The binder covered a surface formed mainly by the β-strands of its target, a bacterial type II secretion system protein GspC N-terminal domain-containing protein. Nonpolar side chains mixed with serines and threonines across this surface, and charged residues lay around it. All structures and outcomes here were predicted by computation, and none was measured.

Target sequence: MSNHKIFALNKRGWILIYIAFTLFAYVSISYGAGRLMAWPKKDGTTQAIDASLKSYEIRKGKIFIAREILPRRSGVEERQVGPRPSKGENISLNLFPDVTHEVKINSVKNYADGSMVISGKLKDHKNSTVVMTMGKEGFLMTVQDMNRGMLYRVRGNSIDGSGSVTEIDMRKMPPVIR

Starting minibinder, 69 residues: DDFFKTFPNFKSLLEYMDWKYKWQLKELMEEFGIDDDGDNDPSLVRFLQRFLIANYEQMYYNFYLDDDD

Modelled complex:
Amino acid sequence: MSNHKIFALNKRGWILIYIAFTLFAYVSISYGAGRLMAWPKKDGTTQAIDASLKSYEIRKGKIFIAREILPRRSGVEERQVGPRPSKGENISLNLFPDVTHEVKINSVKNYADGSMVISGKLKDHKNSTVVMTMGKEGFLMTVQDMNRGMLYRVRGNSIDGSGSVTEIDMRKMPPVIR
Amino acid sequence: DDFFKTFPNFKSLLEYMDWKYKWQLKELMEEFGIDDDGDNDPSLVRFLQRFLIANYEQMYYNFYLDDDD
């Protein structure tokens, strides 16, 4: 009966398709995006605020930093906190709705005072540096893309991960005066 | 787009990047309220020093150790 054969082929075909889809998704995750570690706050991206943008600043926005990067609170276990980023891991930084950086972590340093420094580079951009410093003082991150002459500076609160990002045209930065 | 190829050697790149990071450091010190010759919170100074050191270390790694594989 053709319906019976179609059912059997469809089940085996669906299993193979499911396996291929999961393998494709796995491979895509392995090649593509790392864990999302920064994202824009909805309606937080702002065009130039007249008096607050310097000539080399393109735009500012509001962002969140993932809790996995923030300092862990002593004696309190966070329900939704995953593992901290590690050396060799790929992470994703969505700094503006139209700007996402894929970062390969080269170094993670943990200090006795509970602070952490993460450094790496952009996966697909030569001559780039990414540095994140986190502690009770807050967080500070830069993404420096020398190929495009772009600098992203992120500052924020280490308690809840809220912060701001500034997109900077490095070519317009003033020279050092001696 | 060949920014690093503009510099004939690592020393000239370091001098340029030191200029850029000194400018960034000045901005950051103003934002954090740090005085060059004032009495500053030691933990905040250390926080910024760690940030700057990591930038130089990553730049060194990119120039000498990373082969773009």
């Amino acid at each position: 009966m053709s319906n019976h054969k179609i059912f059997a082929l469809n089940k085996r075909g669906w299993i193979l398709i499911y396996i291929a889809f999961t393998l494709f998704a796995y491979v895509s995750i392995s090649y593509g995006a790392g864990r999302l570690m920064a994202w824009p706050k909805k309606d937080g991206t702002t065009q130039a605020i007249d008096a607050s943008l310097k000539s080399y600043e393109i735009r500012k926005g509001k962002i969140f930093i993932a809790r996995e990067i923030l300092p862990r609170r002593s004696g309190v276990e966070e329900r939704q906190v995953g593992p901290r980023p590690s050396k060799g891991e790929n992470i994703s930084l969505n700094l503006f709705p139209d700007v996402t950086h894929e970062v390969k972590i080269n170094s993670v340093k943990n200090y006795a005072d509970g602070s952490m420094v993460i450094s790496g580079k952009l996966k697909d951009h030569k001559n780039s540096t990414v540095v994140m410093t986190m502690g009770k003082e807050g967080f500070l991150m830069t993404v420096q893309d020398m190929n495009r002459g772009m600098l992203y500076r992120v500052r924020g609160n280490s308690i809840d991960g809220s912060g701001s990002v500034t997109e900077i045209d490095m070519r317009k930065m003033p020279p050092v005066i001696r | 787009d060949d920014f690093f190829k503009t510099f004939p050697n690592f020393k000239s790149l370091l001098e340029y990047m030191d200029w850029k990071y000194k400018w960034q450091l000045k901005e950051l010190m103003e934002e954090f309220g740090i005085d060059d010759d004032g009495d500053n919170d030691p933990s905040l100074v250390r926080f910024l020093q760690r940030f700057l050191i990591a930038n130089y270390e990553q730049m060194y790694y990119n120039f000498y150790l990373d082969d773009d594989d």

The binder's third helix lay against the strands, meeting target V131, T133 and L140, while its second helix reached target K54, Y56, R153 and R155. Each step made one or two substitutions in the binder and was compared with the best design so far, initially the starting design.

## Step 1: position 47

Predicted binding with F to V at position 47 worsened greatly. In the third helix, binder F47 had rested against target T133, M134 and the stretch from E137 to L140. The variant could not be placed on the target with confidence, suggesting that the short, branched valine could not replace the broad ring. It was discarded.

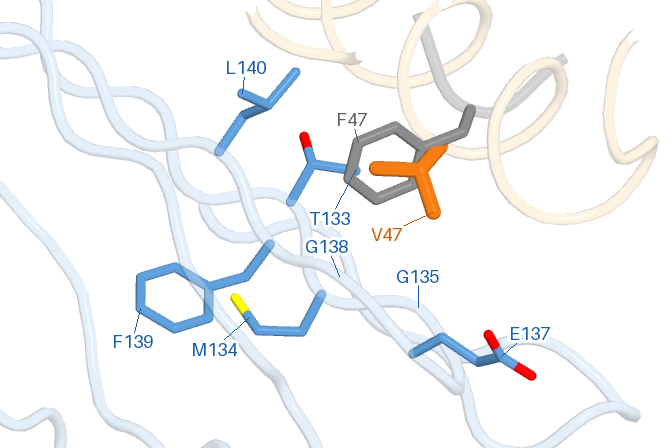
F to V at position 47, with the old side chain gray, the new one orange and target residues, including T133, F139 and L140, blue. These views use one predicted model apiece and draw its polar contacts as dashes; a bond that most other predictions lack is treated as absent in the text.

## Step 2: positions 47 and 58

Per the model, F to Y at position 47 with Q to H at position 58 probably impaired recognition severely. No reliable complex emerged, and both were dropped. Tyrosine's hydroxyl may have crowded the F47 site, but binder Q58 had also hydrogen-bonded to target N106, S119 and the G120 backbone, so either substitution could have been responsible.

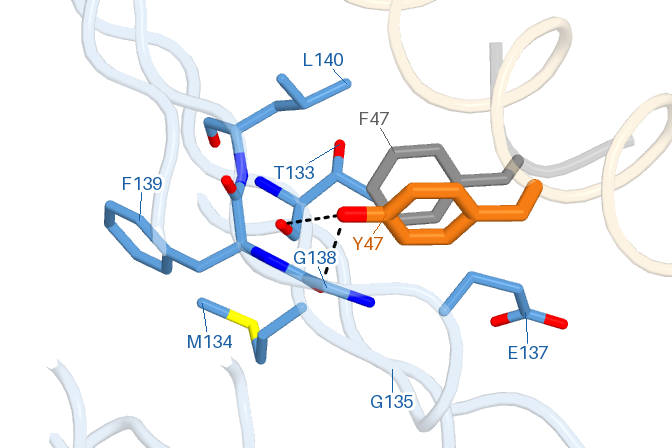
F to Y at position 47, with target T133 to G135 and E137 to L140.

## Step 3: position 57

The binding prediction for E to D at position 57 was essentially no change. Although one carbon shorter, aspartate retained the salt bridge to target K109. The substitution was not kept.

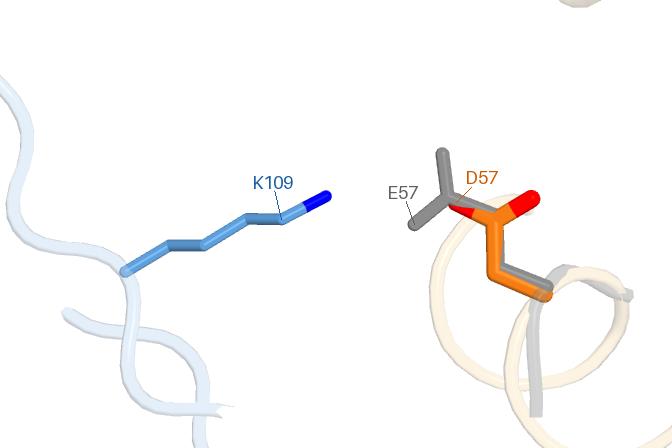
E to D at position 57, with target K109.

## Step 4: position 51

Within the binder's third helix, F to M at position 51 was predicted to disfavor binding. Methionine touched the same target residues as phenylalanine: V131, T133, L140, M141 and T142. Elsewhere, binder N55 gained a hydrogen bond to target T129, while binder F47 lost contact with target F139. A flexible chain may have filled this site less well than a flat ring, and it was rejected.

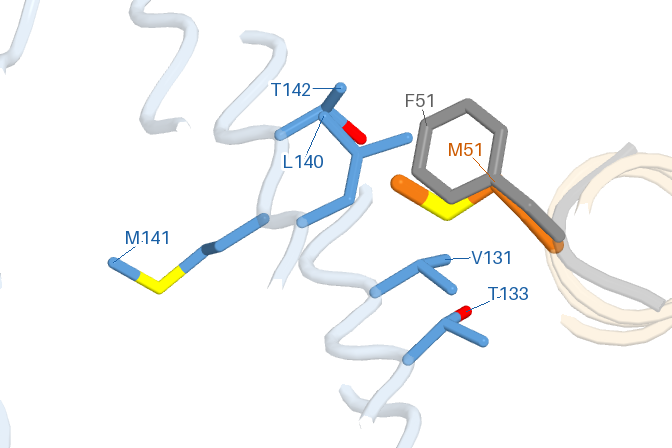
F to M at position 51, with target V131, T133 and L140 to T142.

## Step 5: position 4

The variant with F to L at position 4 was predicted to preserve affinity. Neither side chain at this first-helix position made a lasting contact with the target, which was consistent with the result. The starting design remained in use.

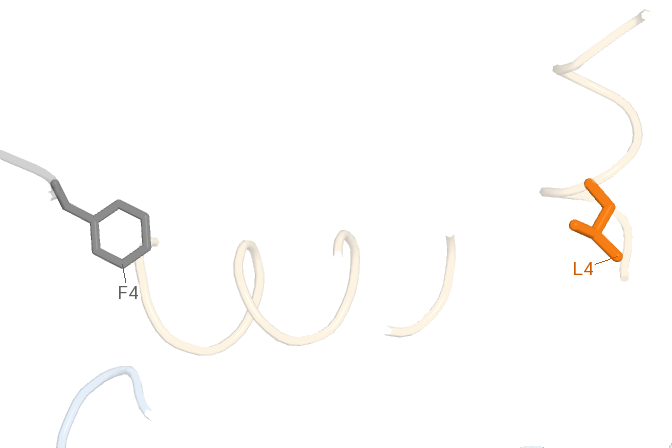
F to L at position 4, with the old binder overlaid on the new pose and no target residue near enough to draw.

## Step 6: position 51

Introduced into the best design so far, F to Y at position 51 produced a loss in computed binding. Tyrosine kept the ring's contacts and added a hydrogen bond to target T142. However, binder E27 lost its salt bridge to target R153, and binder Q58 its hydrogen bond to target S119. Accommodating the longer side chain may have cost more than the new bond returned, and it was not retained.

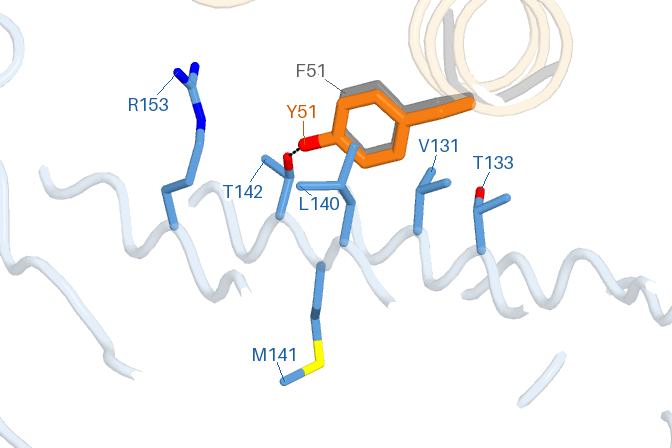
F to Y at position 51, with target residues including V131, T142 and R153.

## Step 7: position 3

Predicted binding with F to I at position 3 held. Neither residue engaged the target steadily. New contacts from binder K22 to target V176 and binder Q58 to target N106 brought no clear benefit, and the variant was set aside.

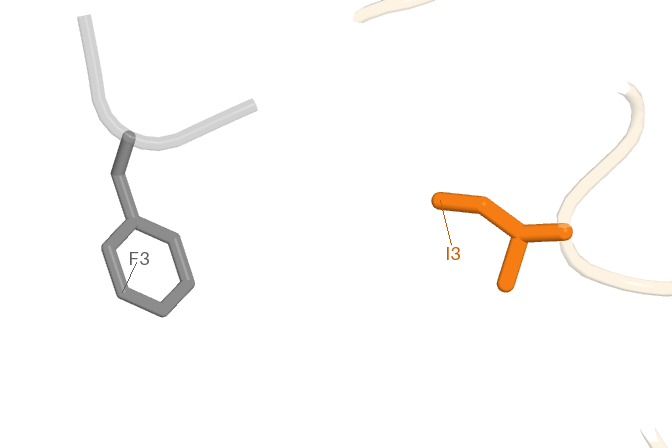
F to I at position 3, with the old binder superimposed on the new pose and no target residue within drawing range.

## Step 8: position 50

Per the model, R to S at position 50 probably impaired recognition. Arginine had lain against target Y111, paired with D113 and hydrogen-bonded to S115, whereas serine only grazed target V117 and T133. Binder F3 gained backbone hydrogen bonds to target M146 and N147 and contact with G149, but these apparently did not repay the lost reach and charge. Arginine stayed.

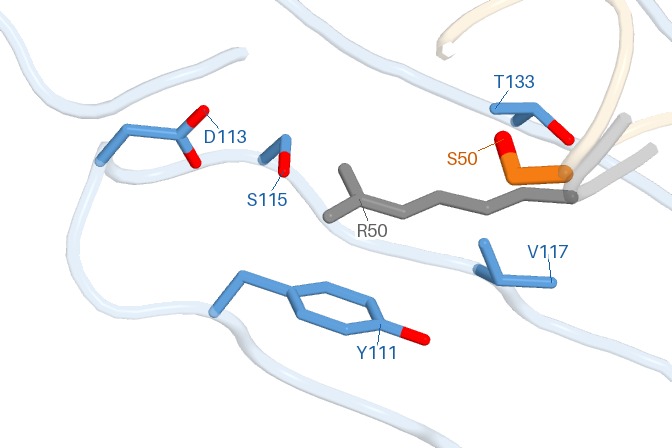
R to S at position 50, with target Y111, D113, S115, V117 and T133.

## Step 9: positions 44 and 50

The binding prediction for L to M at position 44 with R to L at position 50 was a loss. Binder M44 still touched target E137. Binder L50 preserved contact with target Y111 but could not make arginine's polar bonds, and among other shifts, binder Q58 lost its hydrogen bonds to target N106 and S119. As in step 8, removing arginine was a plausible cause, though it was not isolated here. Neither substitution was kept.

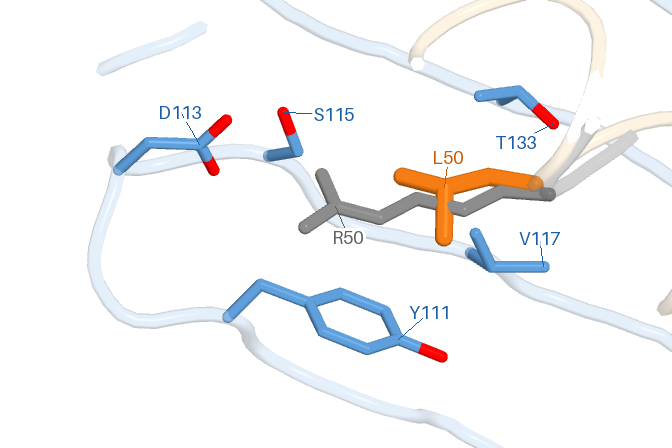
R to L at position 50, with target residues including Y111, D113 and S115.

## Step 10: positions 55 and 57

Within the binding helix, N to I at position 55 with E to D at position 57 had a neutral influence on modelled binding. Isoleucine kept contact with target V131 and added T142, while aspartate now only brushed target K109. Binder F3 also reached target G149 and R171, and binder K20 reached target M170. Gains and losses may have cancelled, and the pair was not carried forward.

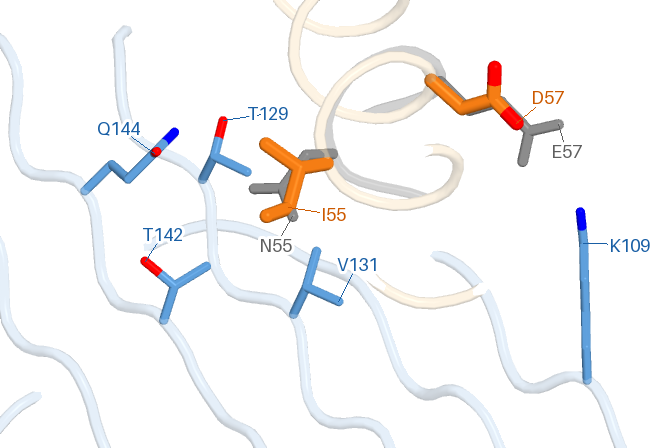
N to I at position 55 and E to D at position 57, with target residues including K109, V131 and T142.

## Step 11: positions 27 and 47

The variant with E to W at position 27 and F to N at position 47 was predicted to lower affinity sharply. It had no dependable bound arrangement and was discarded. Binder E27 had formed salt bridges with target K54 and R153 and a hydrogen bond with Y56. Its charge and the nonpolar ring of binder F47 disappeared together, so their contributions could not be separated.

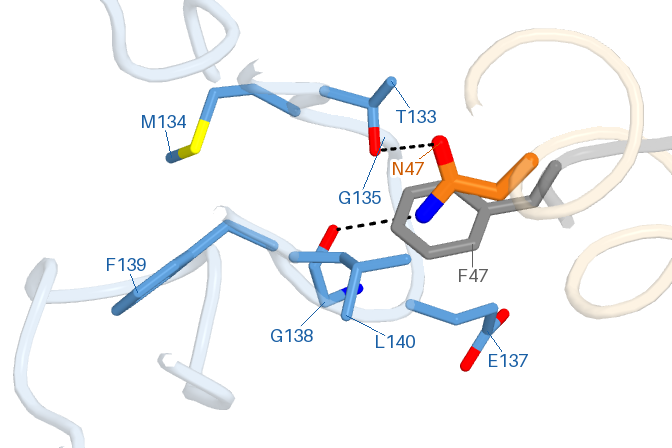
F to N at position 47, with target residues including M134, E137 and L140.

## Step 12: positions 31 and 66

Introduced into the best design so far, E to Y at position 31 with D to A at position 66 produced a loss in predicted binding. Tyrosine lay against target R155 without glutamate's salt bridge, and alanine gave up the bridge to target K121, scarcely reaching N127. Packing also shifted around binder F32, F47 and F51. Losing the charge pairs may explain the result, and both acidic residues stayed.

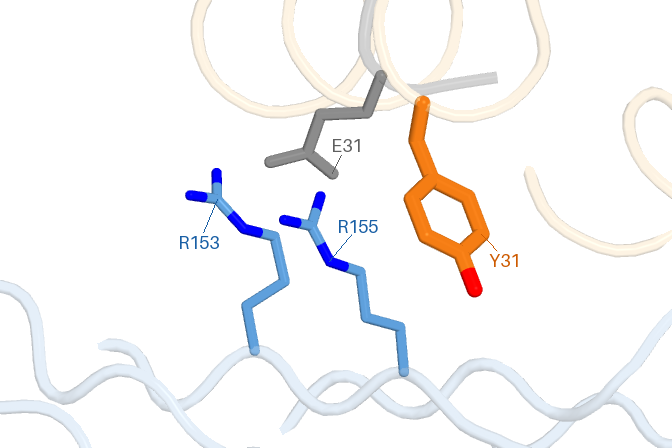
E to Y at position 31, with target R153 and R155.

## Step 13: positions 44 and 57

Computed binding with L to M at position 44 and E to Y at position 57 held. Methionine maintained contact with target E137, while tyrosine lost the salt bridge to target K109 and found no steady partner. That bridge therefore appeared dispensable, at least in this pairing. Neither substitution was adopted.

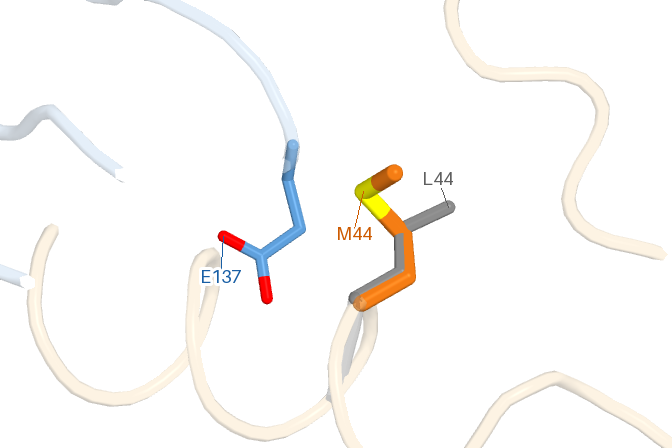
L to M at position 44, with target E137.

## Step 14: positions 17 and 68

Per the model, M to H at position 17 with D to K at position 68 probably left recognition intact. Position 17 had no persistent target contact before or after. Reversing the charge at position 68 removed a salt bridge to target K121, perhaps tolerated because binder D66 also paired with that lysine. The best design so far was unchanged.

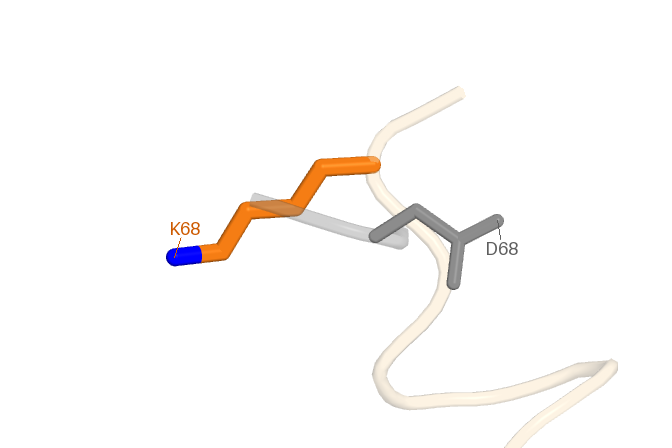
D to K at position 68, with the old binder overlaid on the new pose and no target residue close enough to show.

## Step 15: position 3

The binding prediction for F to M at position 3 was no appreciable change. Like phenylalanine and isoleucine before it, methionine formed no stable contact with the target, and it was not kept.

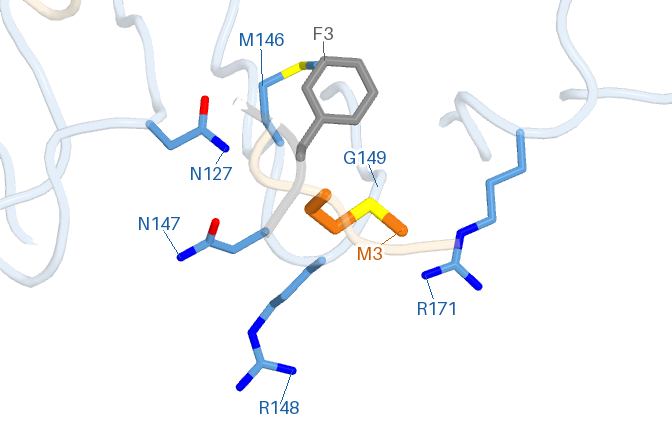
F to M at position 3, with target N127, M146 to G149 and R171.

## Step 16: position 4

In the binder's first helix, F to Q at position 4 had a neutral influence on predicted binding. Glutamine skimmed target K126 and N127, where phenylalanine had made no steady contact, and binder Y16 gained contact with target M146. These additions seemed too marginal to matter, and the starting design remained the best so far.

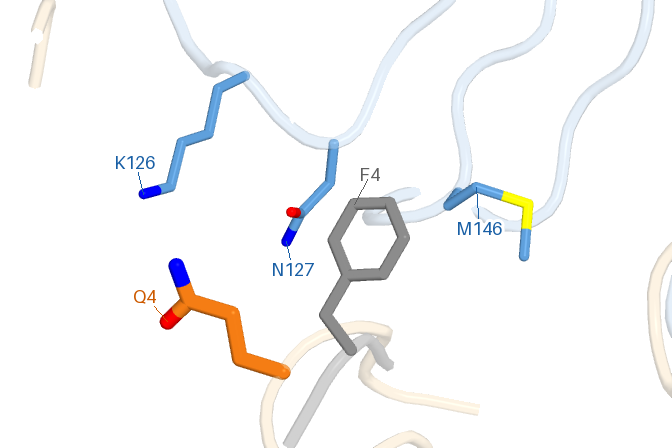
F to Q at position 4, with target K126, N127 and M146.

## Step 17: positions 32 and 51

The variant with F to Y at position 32 and F to H at position 51 was predicted to enhance affinity. Tyrosine rested against target R155, as phenylalanine had. Histidine kept the packing against target V131, T133, L140 and M141 and formed hydrogen bonds to T133 and T142. Elsewhere, binder D2 gained a hydrogen bond to target H125, and binder F3 gained backbone bonds to target M146 and N147.

Histidine is flat, unlike methionine, and more compact than tyrosine, so it may have satisfied the threonine hydroxyls without crowding the site. Neither substitution was tested alone, however, so the credit belonged to the pair. Both were carried forward.

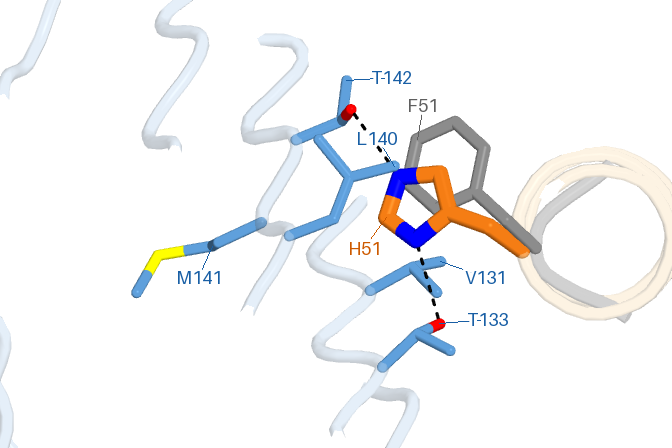
F to H at position 51, with target V131, T133, L140, M141 and T142.

## Step 18: position 20

Introduced into the best design so far, K to M at position 20 produced a large gain in predicted binding. In the second helix, lysine had lain against target M170 and M173, whereas methionine settled against target Q144 and L151. An uncharged, flexible chain plausibly suited the nonpolar surface of that leucine. The hydrogen bonds just gained by binder D2 and F3 disappeared, while binder T6 met target R171 and binder F7 met target M146 and M170, so rearrangement may also have contributed. The substitution was kept.

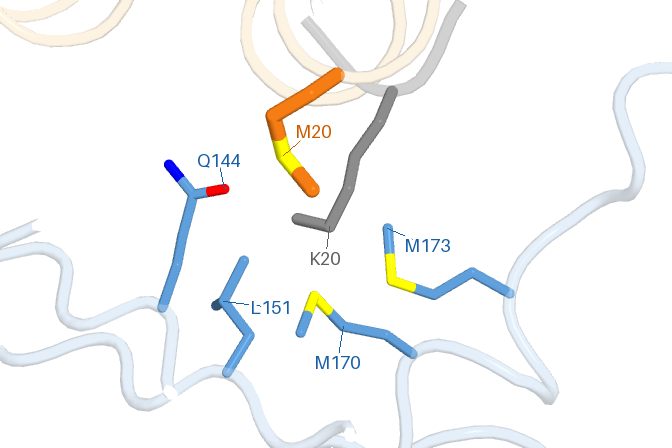
K to M at position 20, with target Q144, L151, M170 and M173.

## The final design and the target's preferences

The best design overall combined K to M at position 20, F to Y at position 32 and F to H at position 51. Its interface was confidently modelled, and its predicted binding was far better than that of the starting design.

Final sequence: DDFFKTFPNFKSLLEYMDWMYKWQLKELMEEYGIDDDGDNDPSLVRFLQRHLIANYEQMYYNFYLDDDD

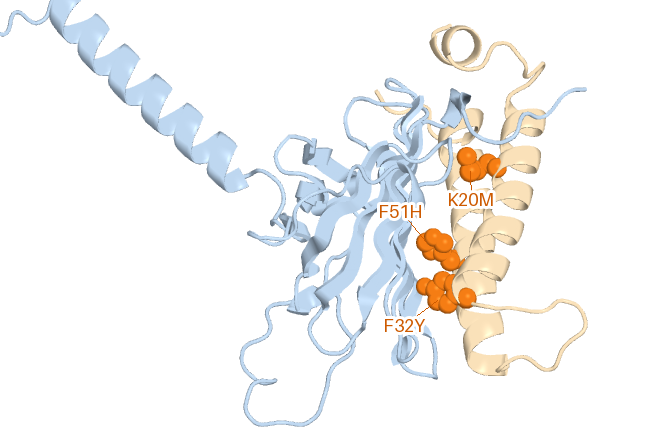
The final complex, with the target pale blue, the binder pale orange and the side chains that differ from the start as orange spheres.

The predictions favored a binder anchored on the target's strands by its third helix. They favored phenylalanine at position 47, against target T133, M134 and E137 to L140, and arginine at position 50, reaching target Y111, D113 and S115. At position 51 they preferred a compact ring, with histidine bonding to target T133 and T142 doing best when accompanied by tyrosine at position 32. In that background, they strongly preferred methionine to lysine at position 20, beside target Q144 and L151.

Acidic residues at binder positions 27, 31 and 66, facing target R153, R155 and K121, also appeared worth keeping, although that evidence came from paired substitutions. Positions 3, 4, 17, 44, 55, 57 and 68 tolerated changes, alone or in pairs, without clear benefit. The predictions argued against replacing binder F47, removing arginine's reach and charge at position 50, or placing methionine or tyrosine at position 51.